# A nanobody against a CENP-V/GFA domain protein

The starting design is a 113-residue nanobody that meets its target, a CENP-V/GFA domain-containing protein from leotiomyceta, with all three CDR loops and part of its framework.

Target: MSQKPSSPPTTVTGSCLCQAVKYTVSGSPRGTVLCHCSNCQKTTGSAFANNLRVLKSKLTILSGEDKIKCHKDSNTKSGIELSRYFCGDCGSPVYLTNPEFQGLVVLYTGCIDTDAKHERPRGEMFGENTRKWFAGVEGASKL

Starting nanobody: QVQLQESGGGLVQAGGSLRLSCAASGNSELMFEVGWYRQAPGKEREFVAAIDIGDEPDYADSVKGRFTISRDNAKNTVYLQMNSLKPEDTAVYYCASFVWLYWGQGTQVTVSS

Numbering runs sequentially along each chain, without an antibody scheme. CDR1 reaches target R122 and S141, while CDR2 lies against target S28, R30 and L55. CDR3 touches target R53, F101, L104 and L143, and the framework meets target Q102. Every structure and binding effect here is computed, and none is measured.

Each step makes substitutions in the incumbent, the best nanobody so far, and is judged against it.

## CDR1 and CDR3

Binder F32 rests against target R122. Which way does F32→G shift predicted affinity? Upward, and this variant becomes the incumbent. Glycine makes no lasting contact, but binder F47, A96 and W100 gain packing on target Q102, F101 and M125, respectively. Removing the ring may let the nanobody settle more closely.

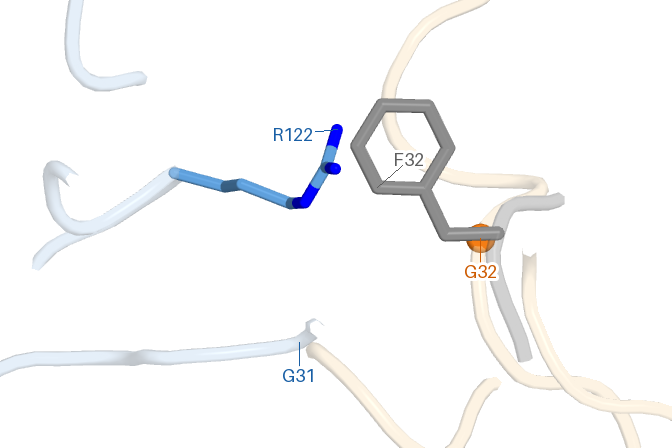
F32→G near target G31 and R122, with the old side chain gray, the new one orange and target residues blue. The close-ups each come from a single predicted structure, whose polar contacts are dashed; the text follows the consensus of the predictions, so the two can differ.

Binder L101 packs against target F101. Is predicted binding diminished by L101→D? Yes, greatly. Aspartate still touches the ring, but hydrogen bonds to target S141, R30 and Q102 disappear elsewhere. Shielding a charge from water beside an aromatic ring is probably costly.

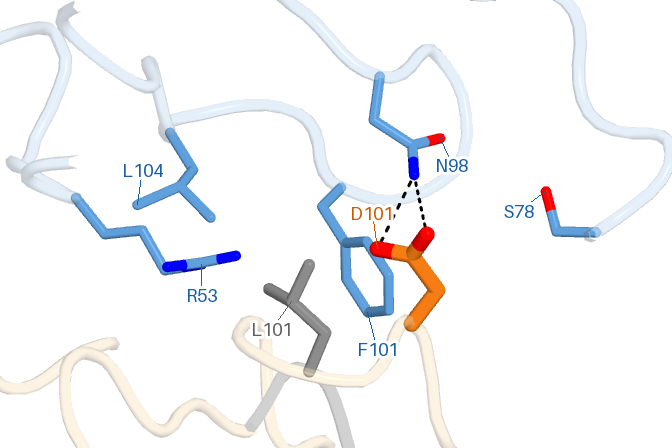
L101→D with target R53, F101 and L104.

Binder V99 makes a backbone hydrogen bond to target R53, and binder W100 covers target G123, M125, S141 and L143. Does V99→L + W100→V weaken or strengthen the modelled grip? Neither, so the incumbent stays. Leucine keeps the bond and adds target G31, V33 and R122, while valine retains only L143. Gain and loss may cancel.

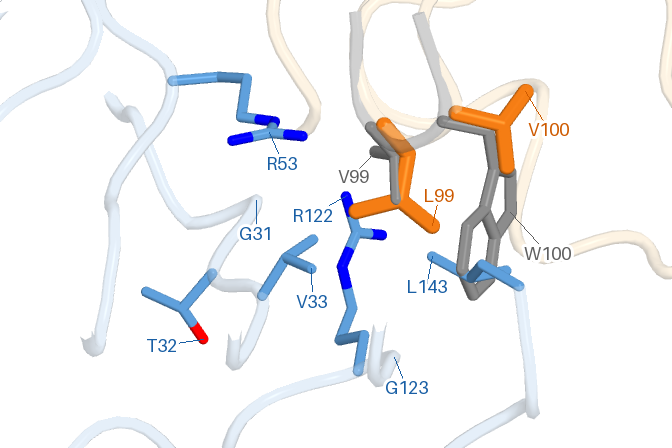
V99→L + W100→V with target V33, R53, R122 and L143.

Binder E33 hydrogen-bonds to the backbone of target R30 and G31, and binder L101 leans on target F101. Might E33→S + L101→V make a weaker binder? Yes, weaker by prediction. Serine only grazes target R30, although valine touches target R53, F101 and M125. Either shortened side chain could be responsible.

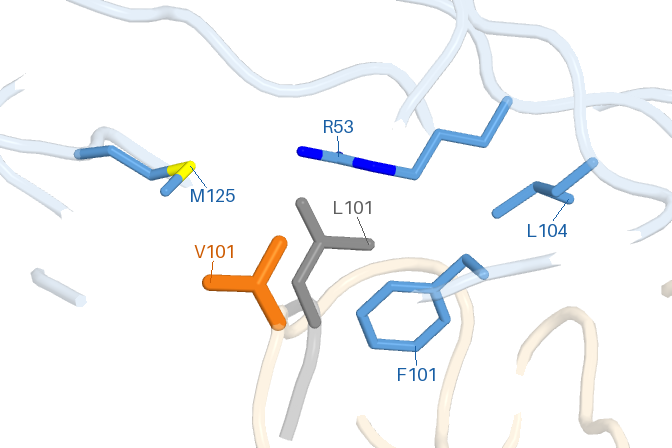
L101→V with target R53, F101 and M125.

Binder E29 forms a salt bridge with target R122, and binder W100 spans the patch around target L143. Where does E29→Y + W100→K send affinity? Downward, in the prediction. Tyrosine hardly reaches R122, lysine keeps only L143, and several hydrogen bonds go elsewhere. Losing an acid and adding a base near an arginine may both hurt.

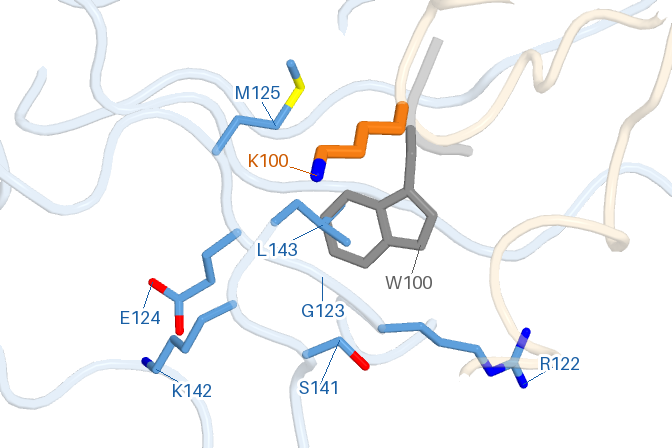
W100→K with target R122, M125, S141 and L143.

Binder P57 makes a backbone hydrogen bond to target K58, while binder L101 contacts target F101. Does computed binding diminish with P57→G + L101→I? It does. Isoleucine still meets the ring, but glycine loses the bond and binder A50 leaves target L55. A looser CDR2 is a plausible cause, though isoleucine's branching could also matter.

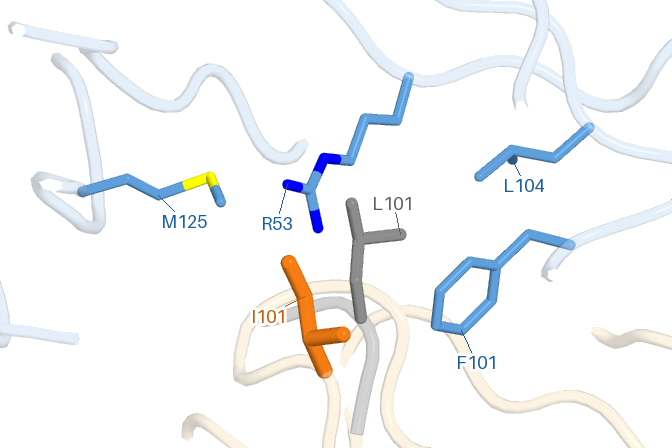
L101→I with target R53, F101 and L104.

## CDR2 and the target's S28 loop

Binder G54 just brushes target S28. Does G54→K tighten or loosen the predicted grip? It loosens it. Lysine packs on S28, but binder D52 loses its hydrogen bond to that residue's backbone and binder E56 leaves target G27. This turn may need glycine's small size or backbone freedom.

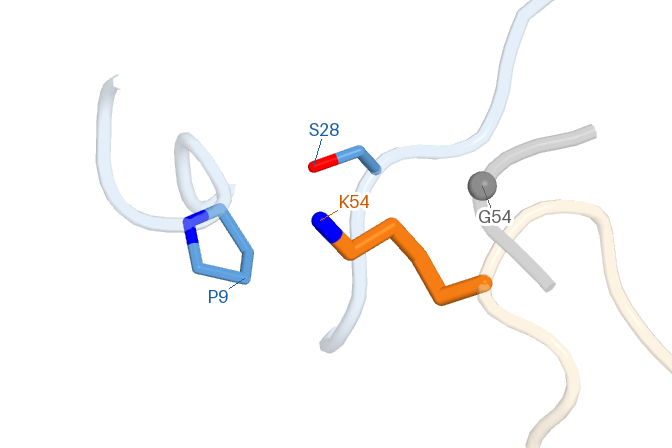
G54→K with target P9 and S28.

Binder E56 lies against target G27. Would E56→D give a weaker binder? No, just an equivalent one by prediction, and it is not kept. Aspartate forms a salt bridge with target K58, while binder E29 loses packing on target R122. Either acid seems to suit this spot.

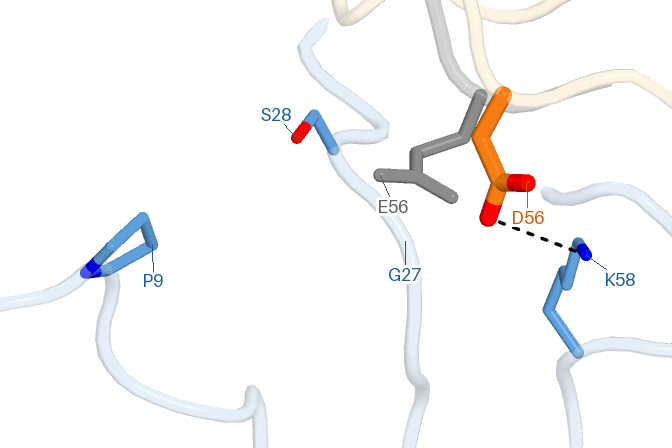
E56→D with target G27, S28 and K58.

Binder E33 bonds to the target backbone at R30 and G31. In which direction does E33→I move affinity? Probably neither, so glutamate remains. Isoleucine packs on target R53, V54 and L55, which may make up for the lost hydrogen bonds.

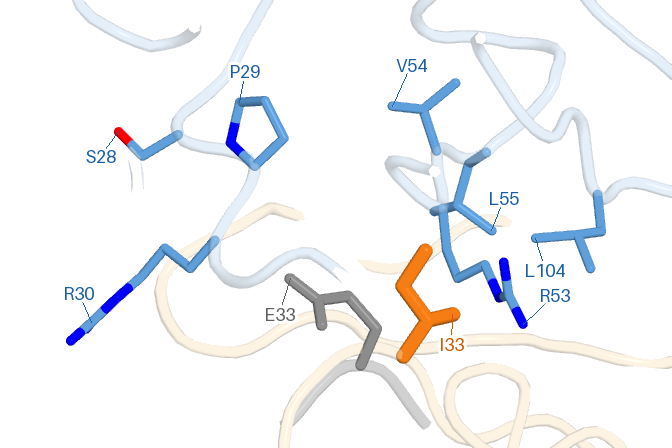
E33→I with target R30, R53, V54 and L55.

## Around target R122 and L143

Binder E29 pairs its charge with target R122. Is binding expected to diminish with E29→Q? Yes. Glutamine is similar in size but neutral, and it only skims target R122 and S141. This single substitution suggests that the charge matters, in keeping with the earlier tyrosine variant.

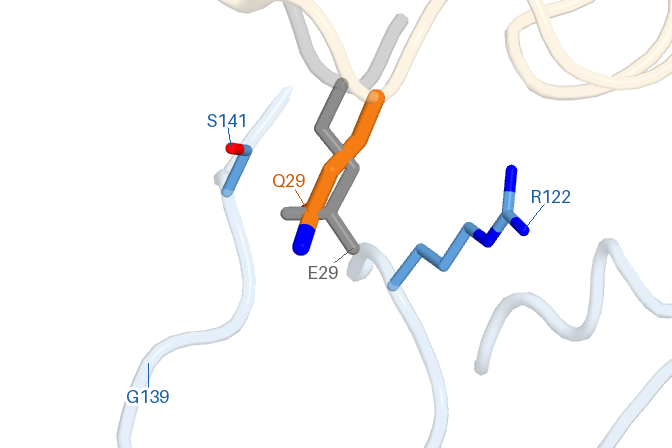
E29→Q with target R122 and S141.

Binder W100 lies across target G123, M125, S141 and L143. Does W100→L strengthen or weaken the computed grip? It weakens it. Leucine keeps only L143, and hydrogen bonds to target Q102 and S28 vanish elsewhere. Lost coverage is an incomplete explanation, since valine covered as little in a pair predicted to be neutral.

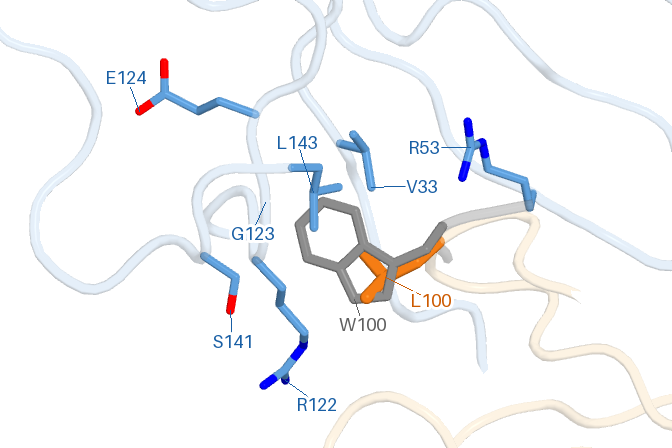
W100→L with target G123, S141 and L143.

## CDR3 against the target's strands

Binder E56 touches target G27, while binder F98 packs on target L55, F101 and L104 and bonds through its backbone to target R53. Is the E56→D + F98→L variant a weaker binder? It is predicted to be stronger, in fact, and becomes the incumbent. Aspartate stays on G27, leucine keeps L104 and the backbone bond, and binder E33 gains packing on R53. Since E56→D alone changed little, leucine probably drives the gain, perhaps by fitting the hydrophobic patch more easily.

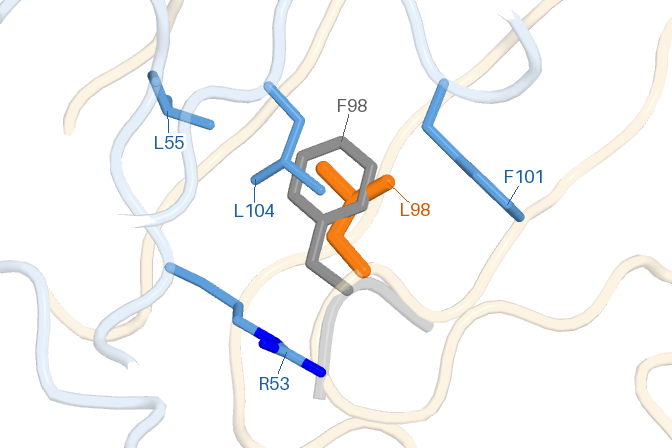
F98→L with target R53, L55, F101 and L104.

Binder I51 scarcely meets target L55, and binder L98 engages target R53 and L104. What does I51→W + L98→D do to predicted affinity? It falls sharply. No reliable bound arrangement emerges, so new contacts cannot be described. A charge on the hydrophobic patch could be to blame, as could a bulky tryptophan distorting CDR2.

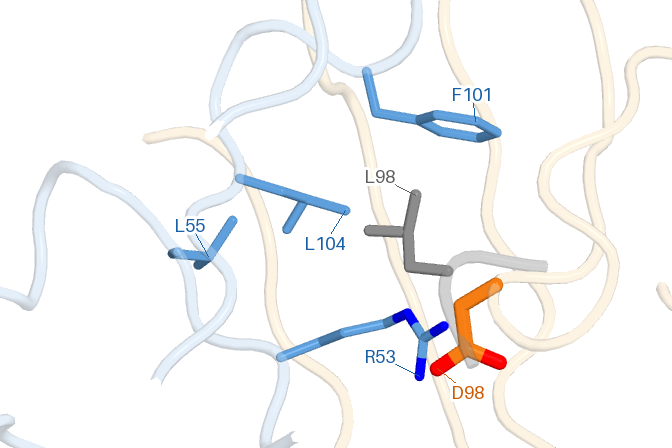
L98→D with target R53, L55, F101 and L104.

Binder A96 sits against target F101, near binder L98 on target L104. Does A96→V + L98→F diminish modelled binding? Yes. Valine keeps F101 and phenylalanine regains target L55 and F101, but binder E33 and D52 lose packing on target R53 and L55. The added bulk may crowd the interface.

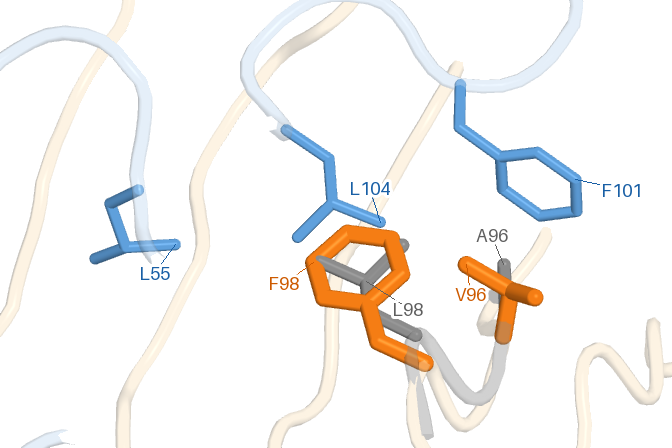
A96→V + L98→F with target L55, F101 and L104.

Binder V99 holds target R53 through its backbone. Does V99→L alone weaken or strengthen the grip? The predicted grip is essentially unchanged, and valine stays. Leucine adds packing on target G31 and V33 to no evident benefit. The backbone bond, which both residues make, may be what counts.

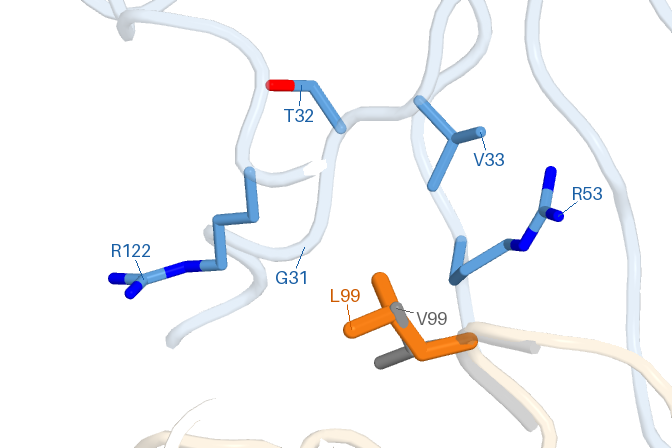
V99→L with target G31, V33 and R53.

## The edges of the interface

Binder L30 has no persistent target contact, while binder W100 still stretches from target G123 to L143. Might L30→I + W100→V leave a weaker binder? No, the prediction is for a stronger one, and both substitutions enter the incumbent. Valine packs on L143, isoleucine grazes it, and binder E33 gains a salt bridge with target R122. The pair may reshape the space around that arginine, but neither substitution can take the credit alone.

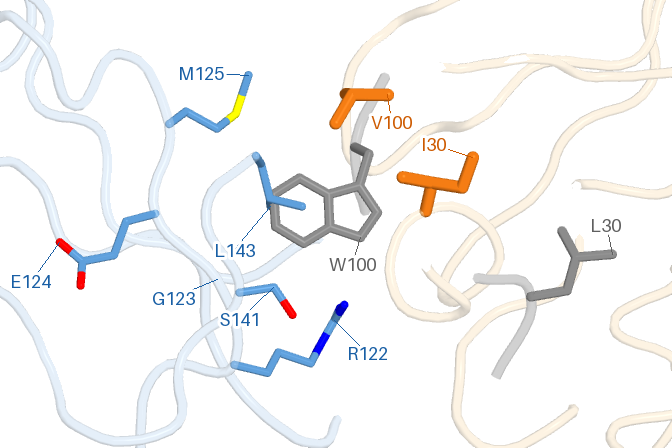
L30→I + W100→V with target R122, M125 and L143.

Binder D58 packs on target L55 and hydrogen-bonds to target S57, while binder Y102 lightly touches target F101. Which way does D58→N + Y102→L push computed affinity? Steeply downward. Asparagine keeps L55 but loses the bond, leucine remains marginal, and binder E33 loses target R53 and R122. Removing an acid near target K56 and K58 may hurt, though the tyrosine could also have supported CDR3.

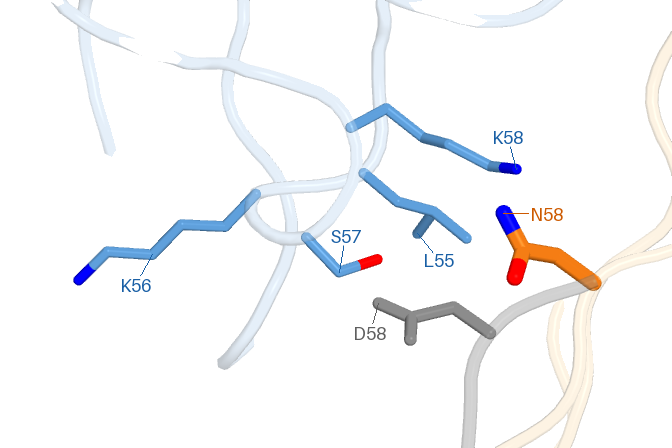
D58→N with target L55, K56, S57 and K58.

Binder G32 and G54 make only glancing contact with target R122 and S28, respectively. Is predicted binding diminished by G32→D + G54→V? Yes, so both glycines stay. Aspartate forms a salt bridge with R122, but binder E33 gives up its own and pairs with target R53. Valine hardly touches target P5 and S28. The acids may compete, and valine may disturb the turn as lysine seemed to.

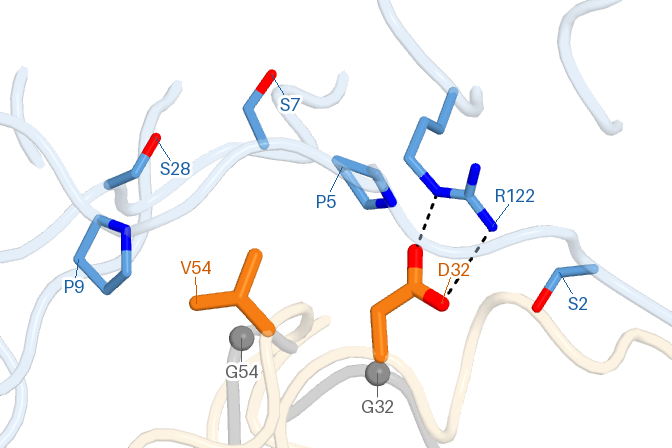
G32→D + G54→V with target P5, S28 and R122.

## The whole interface

The best design carries L30→I + F32→G + E56→D + F98→L + W100→V. It is predicted to bind far better than the start, with a confidently modelled interface.

Best nanobody: QVQLQESGGGLVQAGGSLRLSCAASGNSEIMGEVGWYRQAPGKEREFVAAIDIGDDPDYADSVKGRFTISRDNAKNTVYLQMNSLKPEDTAVYYCASLVVLYWGQGTQVTVSS

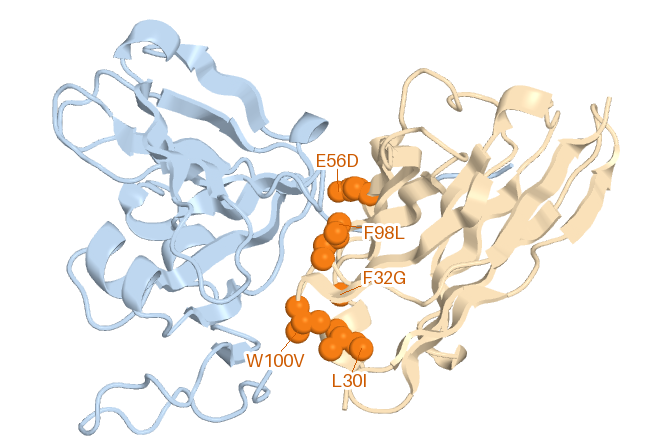
The final complex, with the target pale blue, the binder pale orange and side chains that differ from the start as orange spheres.

The predictions favor modest hydrophobic side chains against target F101 and L104: alanine at binder position 96 and leucine at 98 and 101. Binder Y37, F47 and W103 pack around the target's F101–Q102 loop, and the backbone at binder 98 and 99 bonds to target R53. Valine at binder 100, facing target L143, is favored in combination with I30.

Around this core, the predictions favor acids, most clearly binder E29 against target R122. Binder D58 beside target S57 and the neighboring P57 also look worth keeping, although each was changed only in a pair. There is latitude at binder 33 (glutamate or isoleucine), 56 (either acid) and 99 (valine or leucine).

Glycine is preferred at binder 32 and 54. The changes to avoid are those that put charge on the hydrophobic patch, neutralize E29 or add bulk at the expense of existing contacts.